User: The target is a PqqD family protein from a Nitrososphaerota archaeon.

Target sequence: MSVGADYQLSAASSKVALSSRHVKVREEKRGTVIFDTLNEKVYTINETGASILKLLLSGNTLDGTARILAQDYNSDEAAVRSDVIQFVDELAARSLVDKVPAT

Starting minibinder: MAIKEFSDKEMLEIYKIFKEWLEYKYEKPNKAGRRFYKKLRKEYSEEAVELIFKIAKKRVERKRKQ

Structure prediction before any mutation:
Amino acid sequence: MSVGADYQLSAASSKVALSSRHVKVREEKRGTVIFDTLNEKVYTINETGASILKLLLSGNTLDGTARILAQDYNSDEAAVRSDVIQFVDELAARSLVDKVPAT
Amino acid sequence: MAIKEFSDKEMLEIYKIFKEWLEYKYEKPNKAGRRFYKKLRKEYSEEAVELIFKIAKKRVERKRKQ
């Protein structure tokens, strides 16, 4: 049994899932709309957030999502990773998604 | 990254406008309601608009009974 060094699991190595069956996501022309039918709330997500969410719900980790978007936008991966983490934290704070370990 | 929630005021406005327009199909439909619906349909699909209204209706009617 190998013991990892003081290995810190990063939130960025996680995936996400919708917090419940009552959270519905629809891609719309200029962004994404998230419906929380249980708490009777509606959210709009701009185009950048919609791109992040689409990749996450397709099964990518936060790290993987940042890597893909940084390549697509020819942007600094670390900065994109910070944006992805912050966006996921905002969704989780609203009980829209949960972070899920990739393994 | 902007996550925006529809406010209580916006949900009340949506409920008022769509209640008369969607549930009352005669005669002189509210011009503001038709204009508002057309504006929403430029941004959202019909299915999204209907779900927005359904949620707005539930939220407003639940609060009125409290």
């Amino acid at each position: 049994m190998s013991v990892g060094a003081d290995y810190q699991l990063s939130a960025a190595s996680s995936k996400v899932a919708l917090s419940s069956r009552h959270v519905k996501v629809r891609e719309e022309k200029r962004g994404t709309v998230i419906f929380d039918t249980l708490n009777e709330k509606v959210y709009t997500i701009n185009e950048t957030g919609a791109s992040i969410l689409k990749l996450l719900l397709s099964g990518n980790t936060l790290d993987g999502t940042a890597r893909i978007l940084a390549q697509d936008y020819n942007s600094d991966e670390a900065a994109v990773r910070s944006d992805v983490i912050q966006f996921v934290d905002e969704l989780a704070a609203r009980s829209l998604v949960d972070k899920v370990p990739a393994t | 990254m902007a996550i925006k929630e529809f406010s209580d005021k916006e949900m009340l406005e949506i409920y008022k406008i769509f209640k008369e327009w969607l549930e009352y199909k005669y005669e002189k439909p509210n011009k503001a309601g038709r204009r508002f619906y057309k504006k929403l349909r430029k941004e959202y699909s019909e299915e999204a608009v209907e779900l927005i209204f359904k949620i707005a209706k539930k939220r407003v009617e639940r609060k009125r009974k409290q």

All structures and binding outcomes here come from computational prediction, with nothing measured.

What does I3Q/K4G/Y44W do to the binder?

Expert: Predicted affinity falls sharply. In the binder's first strand, Ile3 lies against target Tyr43, Ile45 and Arg94. Polar Gln3 gives up that packing and takes over Lys4's backbone hydrogen bond to target Thr44, suggesting the strand has slipped. Binder Phe6 also loses its backbone bond to target Val42, while loop residue Trp44 trades target Thr44 for Arg30.

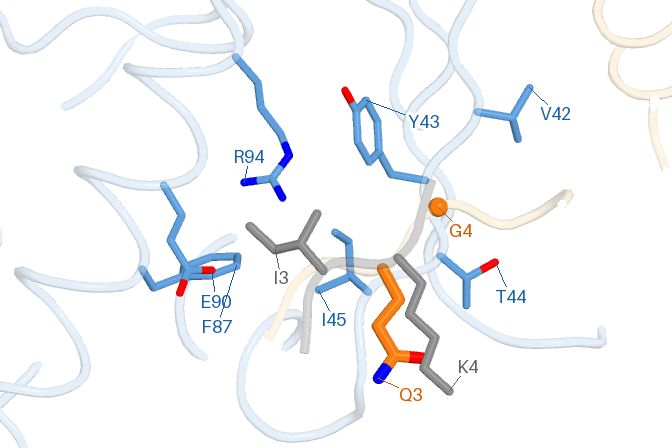
I3Q/K4G near target Tyr43, Thr44, Ile45 and Arg94, with old side chains gray, new ones orange and target residues blue. The close-ups each come from a single predicted structure, whose polar contacts are dashed; only those that persist from model to model count as bonds in the text.

User: What about A2R/E5D/I55L/R62V?

Expert: It underperforms badly in silico, with no reliable pose. In the parent sequence, Glu5 and Arg62 form salt bridges with target Lys41 and Glu40, and Ile55 in the third helix covers target Phe35, Glu40 and Val42. Shortening Glu5 and removing Arg62's charge could weaken those bridges.

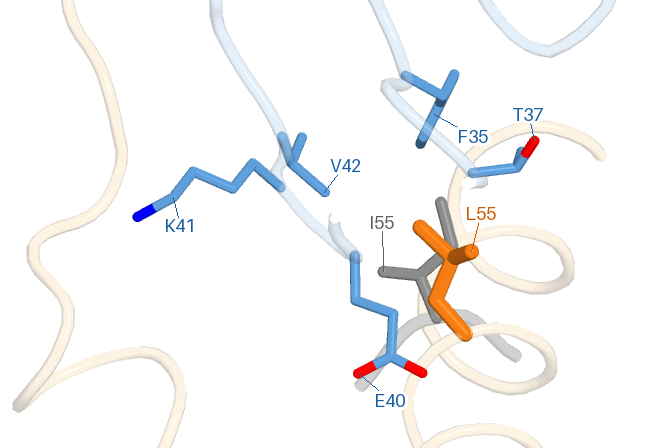
I55L beside target Phe35, Glu40 and Val42.

User: How does A2S/K4S/A48Y fare?

Expert: Predicted affinity is lower. Near the binder's N-terminus, Ser2 gains a backbone bond to target Asn46 and touches Phe87, while Ser4 keeps the strand pairing. Helical Tyr48 reaches beyond target Glu28 to Val33 and Phe35, but binder Tyr44 loses Val33, so the new ring may crowd its neighbor.

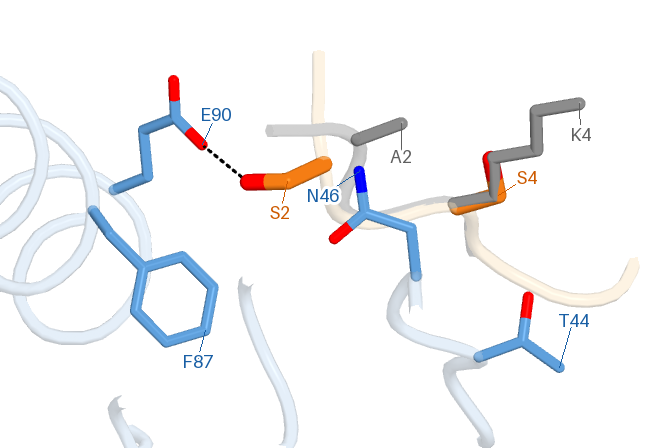
A2S/K4S with target Thr44, Asn46 and Phe87.

User: And K4E/A48L/R62Y?

Expert: This is predicted to be very damaging, and the binder cannot be placed with confidence. The variant reverses a strand charge, enlarges the small residue facing target Glu28 and removes the salt bridge partner of target Glu40. Any of these could contribute.

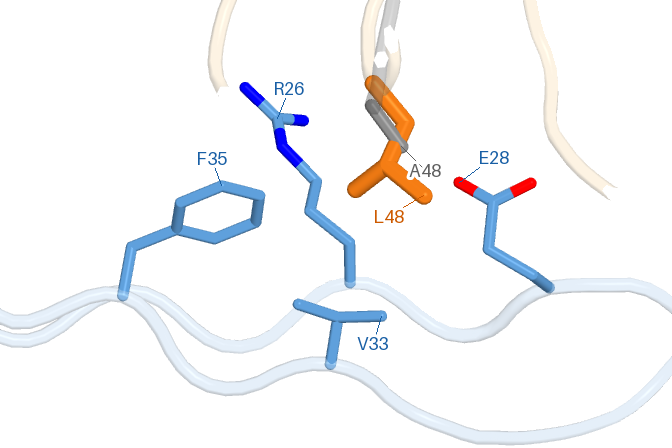
A48L near target Arg26, Glu28, Val33 and Phe35.

User: What happens with M1H/E5I/F6L?

Expert: Predicted affinity drops steeply, leaving no trustworthy pose. Binder Met1 only grazes the target, but Glu5 pairs with target Lys41, and Phe6 rests on target Val42 and Thr44. Isoleucine cannot make that salt bridge, though the mutations' effects are inseparable here.

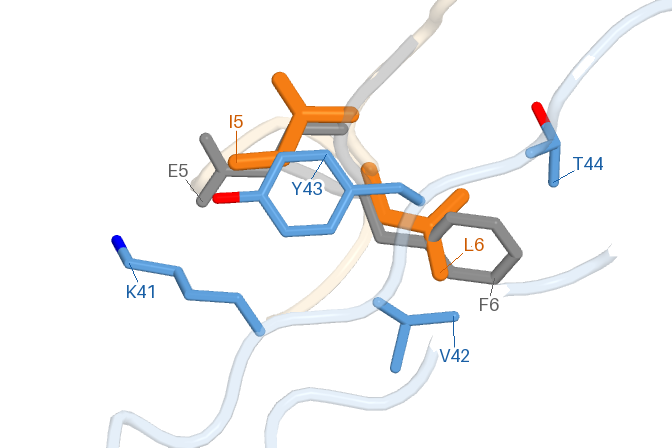
E5I/F6L along target Lys41, Val42, Tyr43 and Thr44.

User: How about A2Y/K4Y/E5W/K58Y?

Expert: The variant strongly underperforms in silico and has no dependable placement. Bulky aromatics fill the binder's N-terminal segment and replace Lys58, which hardly meets the target. The partner of target Lys41 disappears again, and the rings may hinder strand pairing.

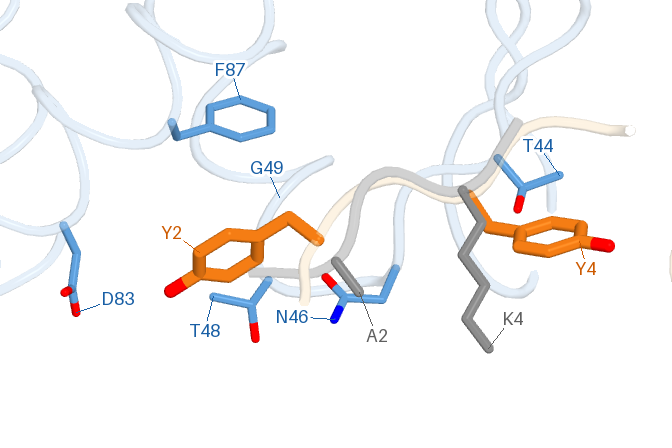
A2Y/K4Y near target Thr44, Asn46 and Phe87.

User: What does K4Q/Y44R/L51V/R59Q do?

Expert: Predicted affinity falls, although most contacts survive. Binder Gln4, Val51 and Gln59 still engage target Thr44, Phe35 and Glu40, respectively. Binder Arg44 bonds to the backbone of target Arg30 but leaves Thr44. Losing the aromatic ring, or position 59's positive charge beside target Glu40, may be the cost.

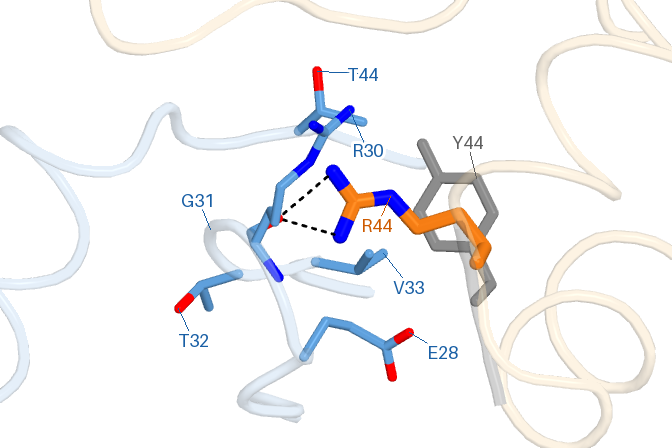
Y44R among target Glu28, Arg30, Val33 and Thr44.

User: And I3M/K4L/E47D/K58R?

Expert: Predicted affinity is far lower. Binder Met3 extends to target Glu90 and Leu91, and Leu4 preserves the backbone pairing. In the third helix, Arg58 gains a salt bridge with target Glu40, while Asp47 loses a faint contact with target Arg26. These contacts do not explain the drop.

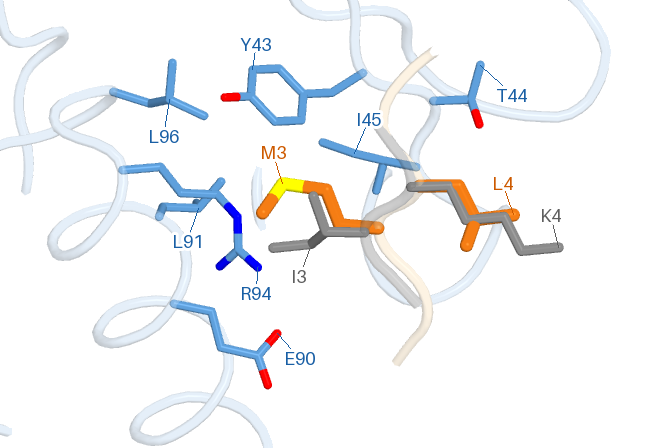
I3M/K4L beside target Tyr43, Thr44, Ile45, Leu91 and Arg94.

User: What comes of M1D/F6R/I52V/I55L?

Expert: It is predicted to be severely damaging, with no credible pose. Arg6 puts a charge where the parent sequence covers hydrophobic target Val42. The other mutations make the N-terminus more acidic and reshape both helical isoleucines lying against target Phe35, possibly spoiling their fit.

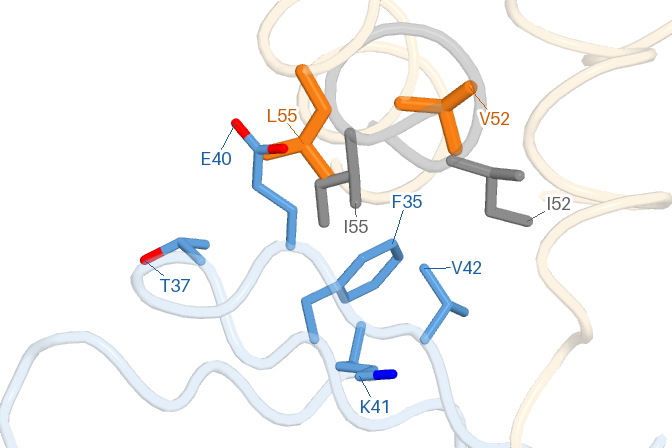
I52V/I55L near target Phe35, Glu40 and Val42.

User: How does M1K/A2D/F6L/R59Y compare?

Expert: It underperforms in silico. Binder Lys1 stays peripheral, and Asp2 gains hydrogen bonds to target Asn46. Binder Leu6 keeps target Val42 but loses Thr44. Binder Tyr59 gives up arginine's bond to the target Glu40 backbone, which may outweigh the gains.

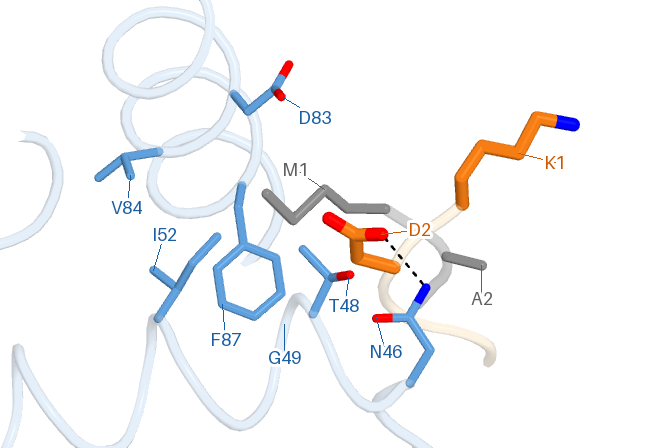
M1K/A2D near target Asn46, Gly49 and Phe87.

User: What about A2Y/L51F/I55V/K58D?

Expert: Predicted affinity plunges. Binder Tyr2 reaches target Asn46 and Phe87 and bonds to Asp83, and binder Phe51 adds contact with target Thr37. However, the shorter Val55 loses target Phe35, and Asp58 brings negative charge near target Glu40. Both plausibly loosen the third helix's hold.

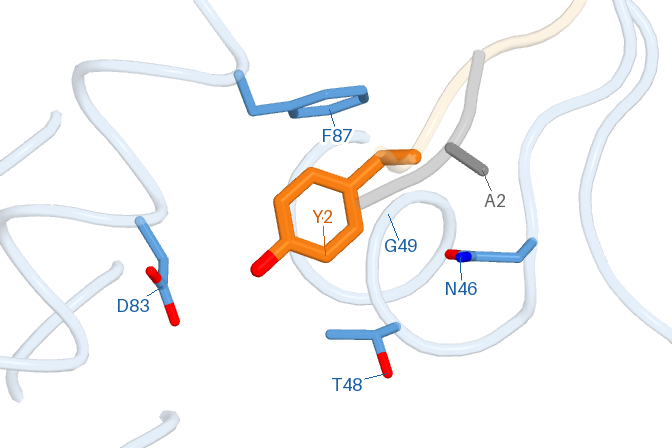
A2Y with target Asn46, Asp83 and Phe87.

User: And A2I/K4R/Y44F/L51T?

Expert: This variant outperforms in silico and becomes the parent sequence. Where Ala2 only brushed the target, Ile2 bonds through its backbone to target Asn46 and lies against Phe87, a good match for a hydrophobic side chain. Binder Arg4 keeps the strand pairing, Phe44 retains target Val33 and Thr44 while releasing Glu28, and Thr51 still meets target Phe35. Binder Glu47 also gains a salt bridge with target Arg26. No single mutation can be credited.

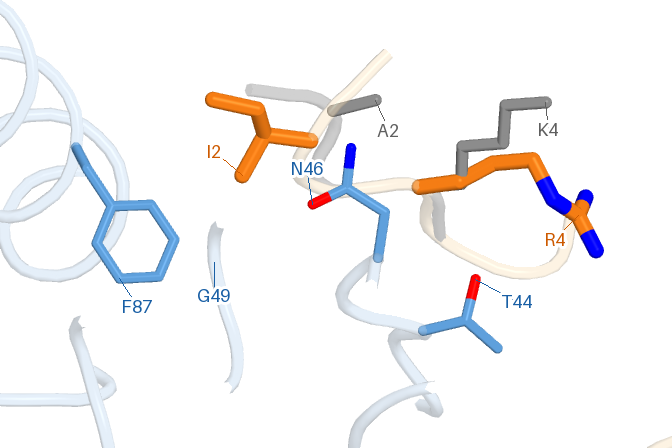
A2I/K4R beside target Thr44, Asn46 and Phe87.

User: From there, what does I2Y/F6N/F44H/A48Q do?

Expert: Predicted affinity falls drastically, and the pose becomes uncertain. More polar side chains replace those touching target Phe87, Val42 and Val33, and the binder's small Ala48 grows. Weaker hydrophobic packing is a plausible cause.

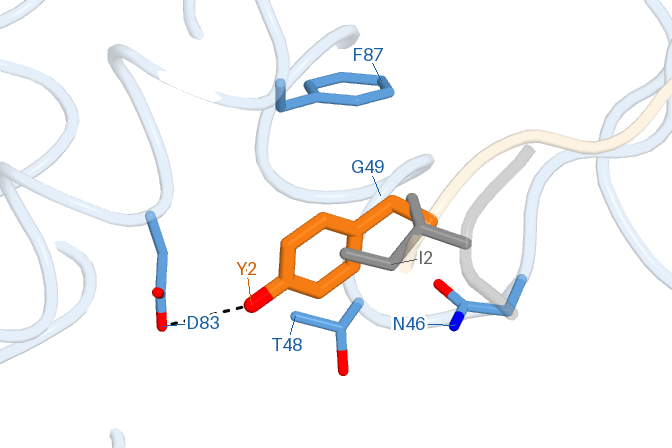
I2Y near target Asn46, Asp83 and Phe87.

User: How about I2S/R4K/P29D/I52M?

Expert: It is predicted to be damaging. Binder Ser2 and Lys4 keep their backbone bonds, but serine lacks isoleucine's packing with target Asn46 and Phe87, and binder Met1 now touches Phe87. Binder Met52 adds target Val33, while Asp29 lies off the interface. The reduced packing at position 2 may matter.

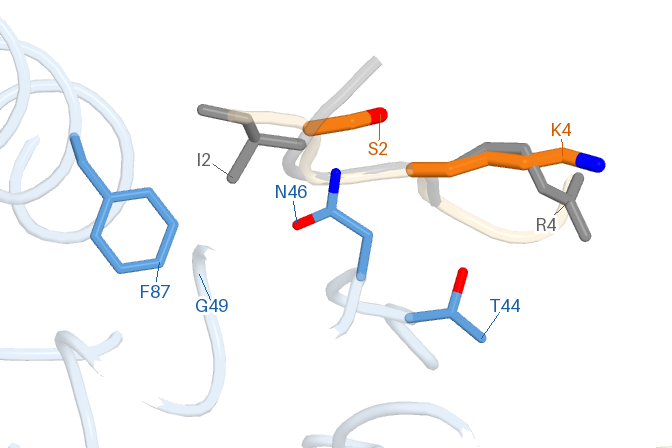
I2S/R4K with target Thr44, Asn46 and Phe87.

User: What happens with F6L/N30R/F53Y?

Expert: Predicted affinity rises, making this the new parent sequence. Binder Leu6 keeps its backbone bond and packing with target Val42 but releases Thr44. Binder Met11 and Ile52 now touch Val42 as Ile55 leaves it, and Ile3 loses target Phe87 and Leu91. The binder's helical Arg30 and Tyr53 make no lasting target contact and might act through the fold. F6L also appeared in weaker variants, so the source of the gain is unclear.

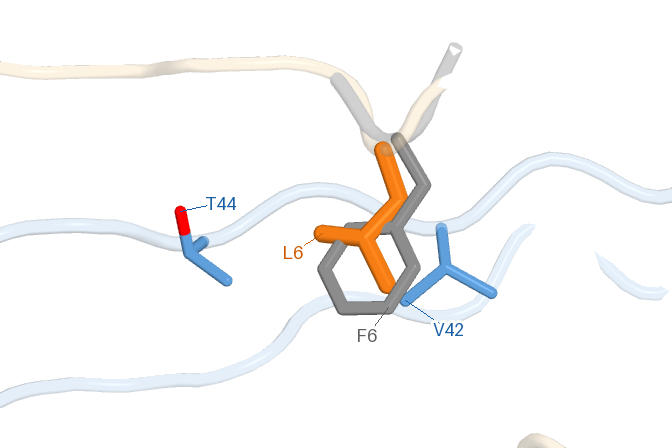
F6L beside target Val42 and Thr44.

User: And Y26F/K31P/G33S?

Expert: Predicted affinity is lower. These positions in the binder's first and second helices have no steady target contact before or after. Proline may disturb the helix, but the interface offers no explanation.

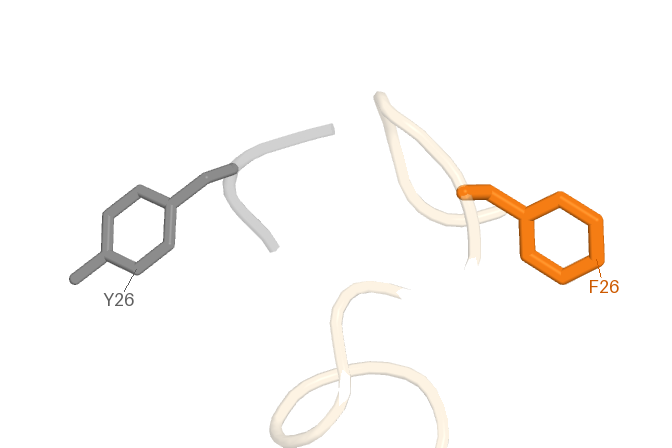
Y26F, with the old binder laid onto the new pose and no target residue close enough to draw.

User: What does I3M/P29M/Y37F do?

Expert: It underperforms heavily in silico. Binder Met3 keeps isoleucine's contacts and adds target Leu91, while Met29 and Phe37 in the second helix stay off the interface. Both I3M variants fare poorly, hinting that branched isoleucine suits the strand better, though neither isolates the mutation.

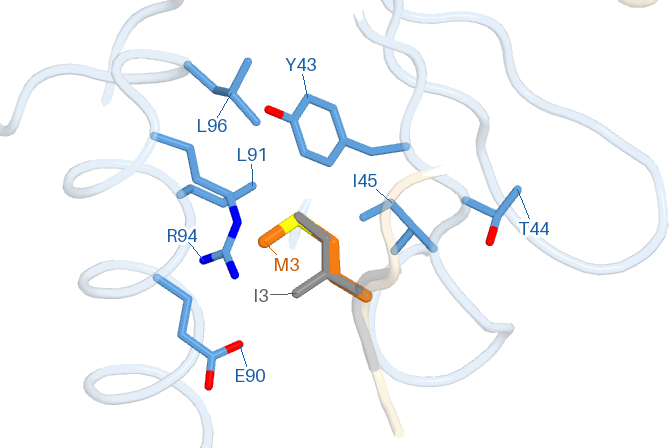
I3M among target Tyr43, Ile45, Glu90, Leu91 and Arg94.

User: Which design is best overall, and what does this target want?

Expert: The best carries A2I/K4R/F6L/N30R/Y44F/L51T/F53Y. Its predicted affinity is far higher than the starting binder's, and its modelled interface is confident.

Final sequence: MIIRELSDKEMLEIYKIFKEWLEYKYEKPRKAGRRFYKKLRKEFSEEAVETIYKIAKKRVERKRKQ

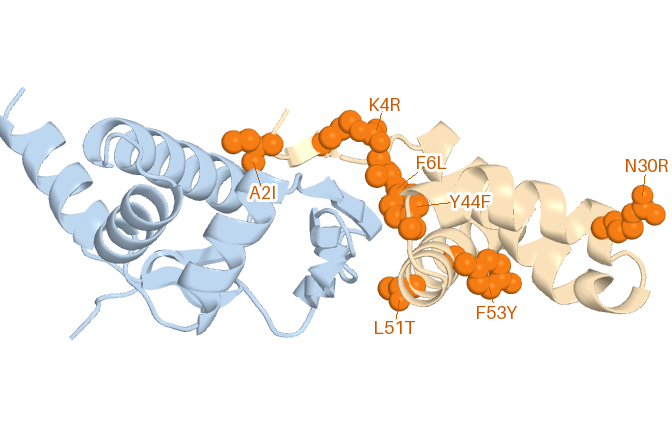
The final complex, with the target pale blue, the binder pale orange and side chains that differ from the start as orange spheres.

The predictions favor an N-terminal segment whose backbone pairs with target Asn46, Thr44 and Val42 through binder positions 2, 4 and 6. Along it, they favor isoleucine at 2 against target Phe87, isoleucine at 3 against target Tyr43 and Ile45, glutamate at 5 for target Lys41, and leucine or phenylalanine at 6 over target Val42. Position 4 keeps its backbone bond with many side chains.

Elsewhere, they favor an aromatic at binder position 44 over target Val33, Ser45 hydrogen bonding to target Glu28, and a small residue at 48. Binder Thr51, Ile52 and Ile55 cover target Phe35, while Arg59 and Arg62 hold target Glu40.

Because mutations always came in groups, the cautions are inferences: avoid glycine in the strand, polar residues at binder positions 3 and 6, methionine at 3, bulk at 48, proline within a helix and loss of the charged partners of target Lys41 and Glu40. Extra contacts alone do not reliably raise predicted affinity.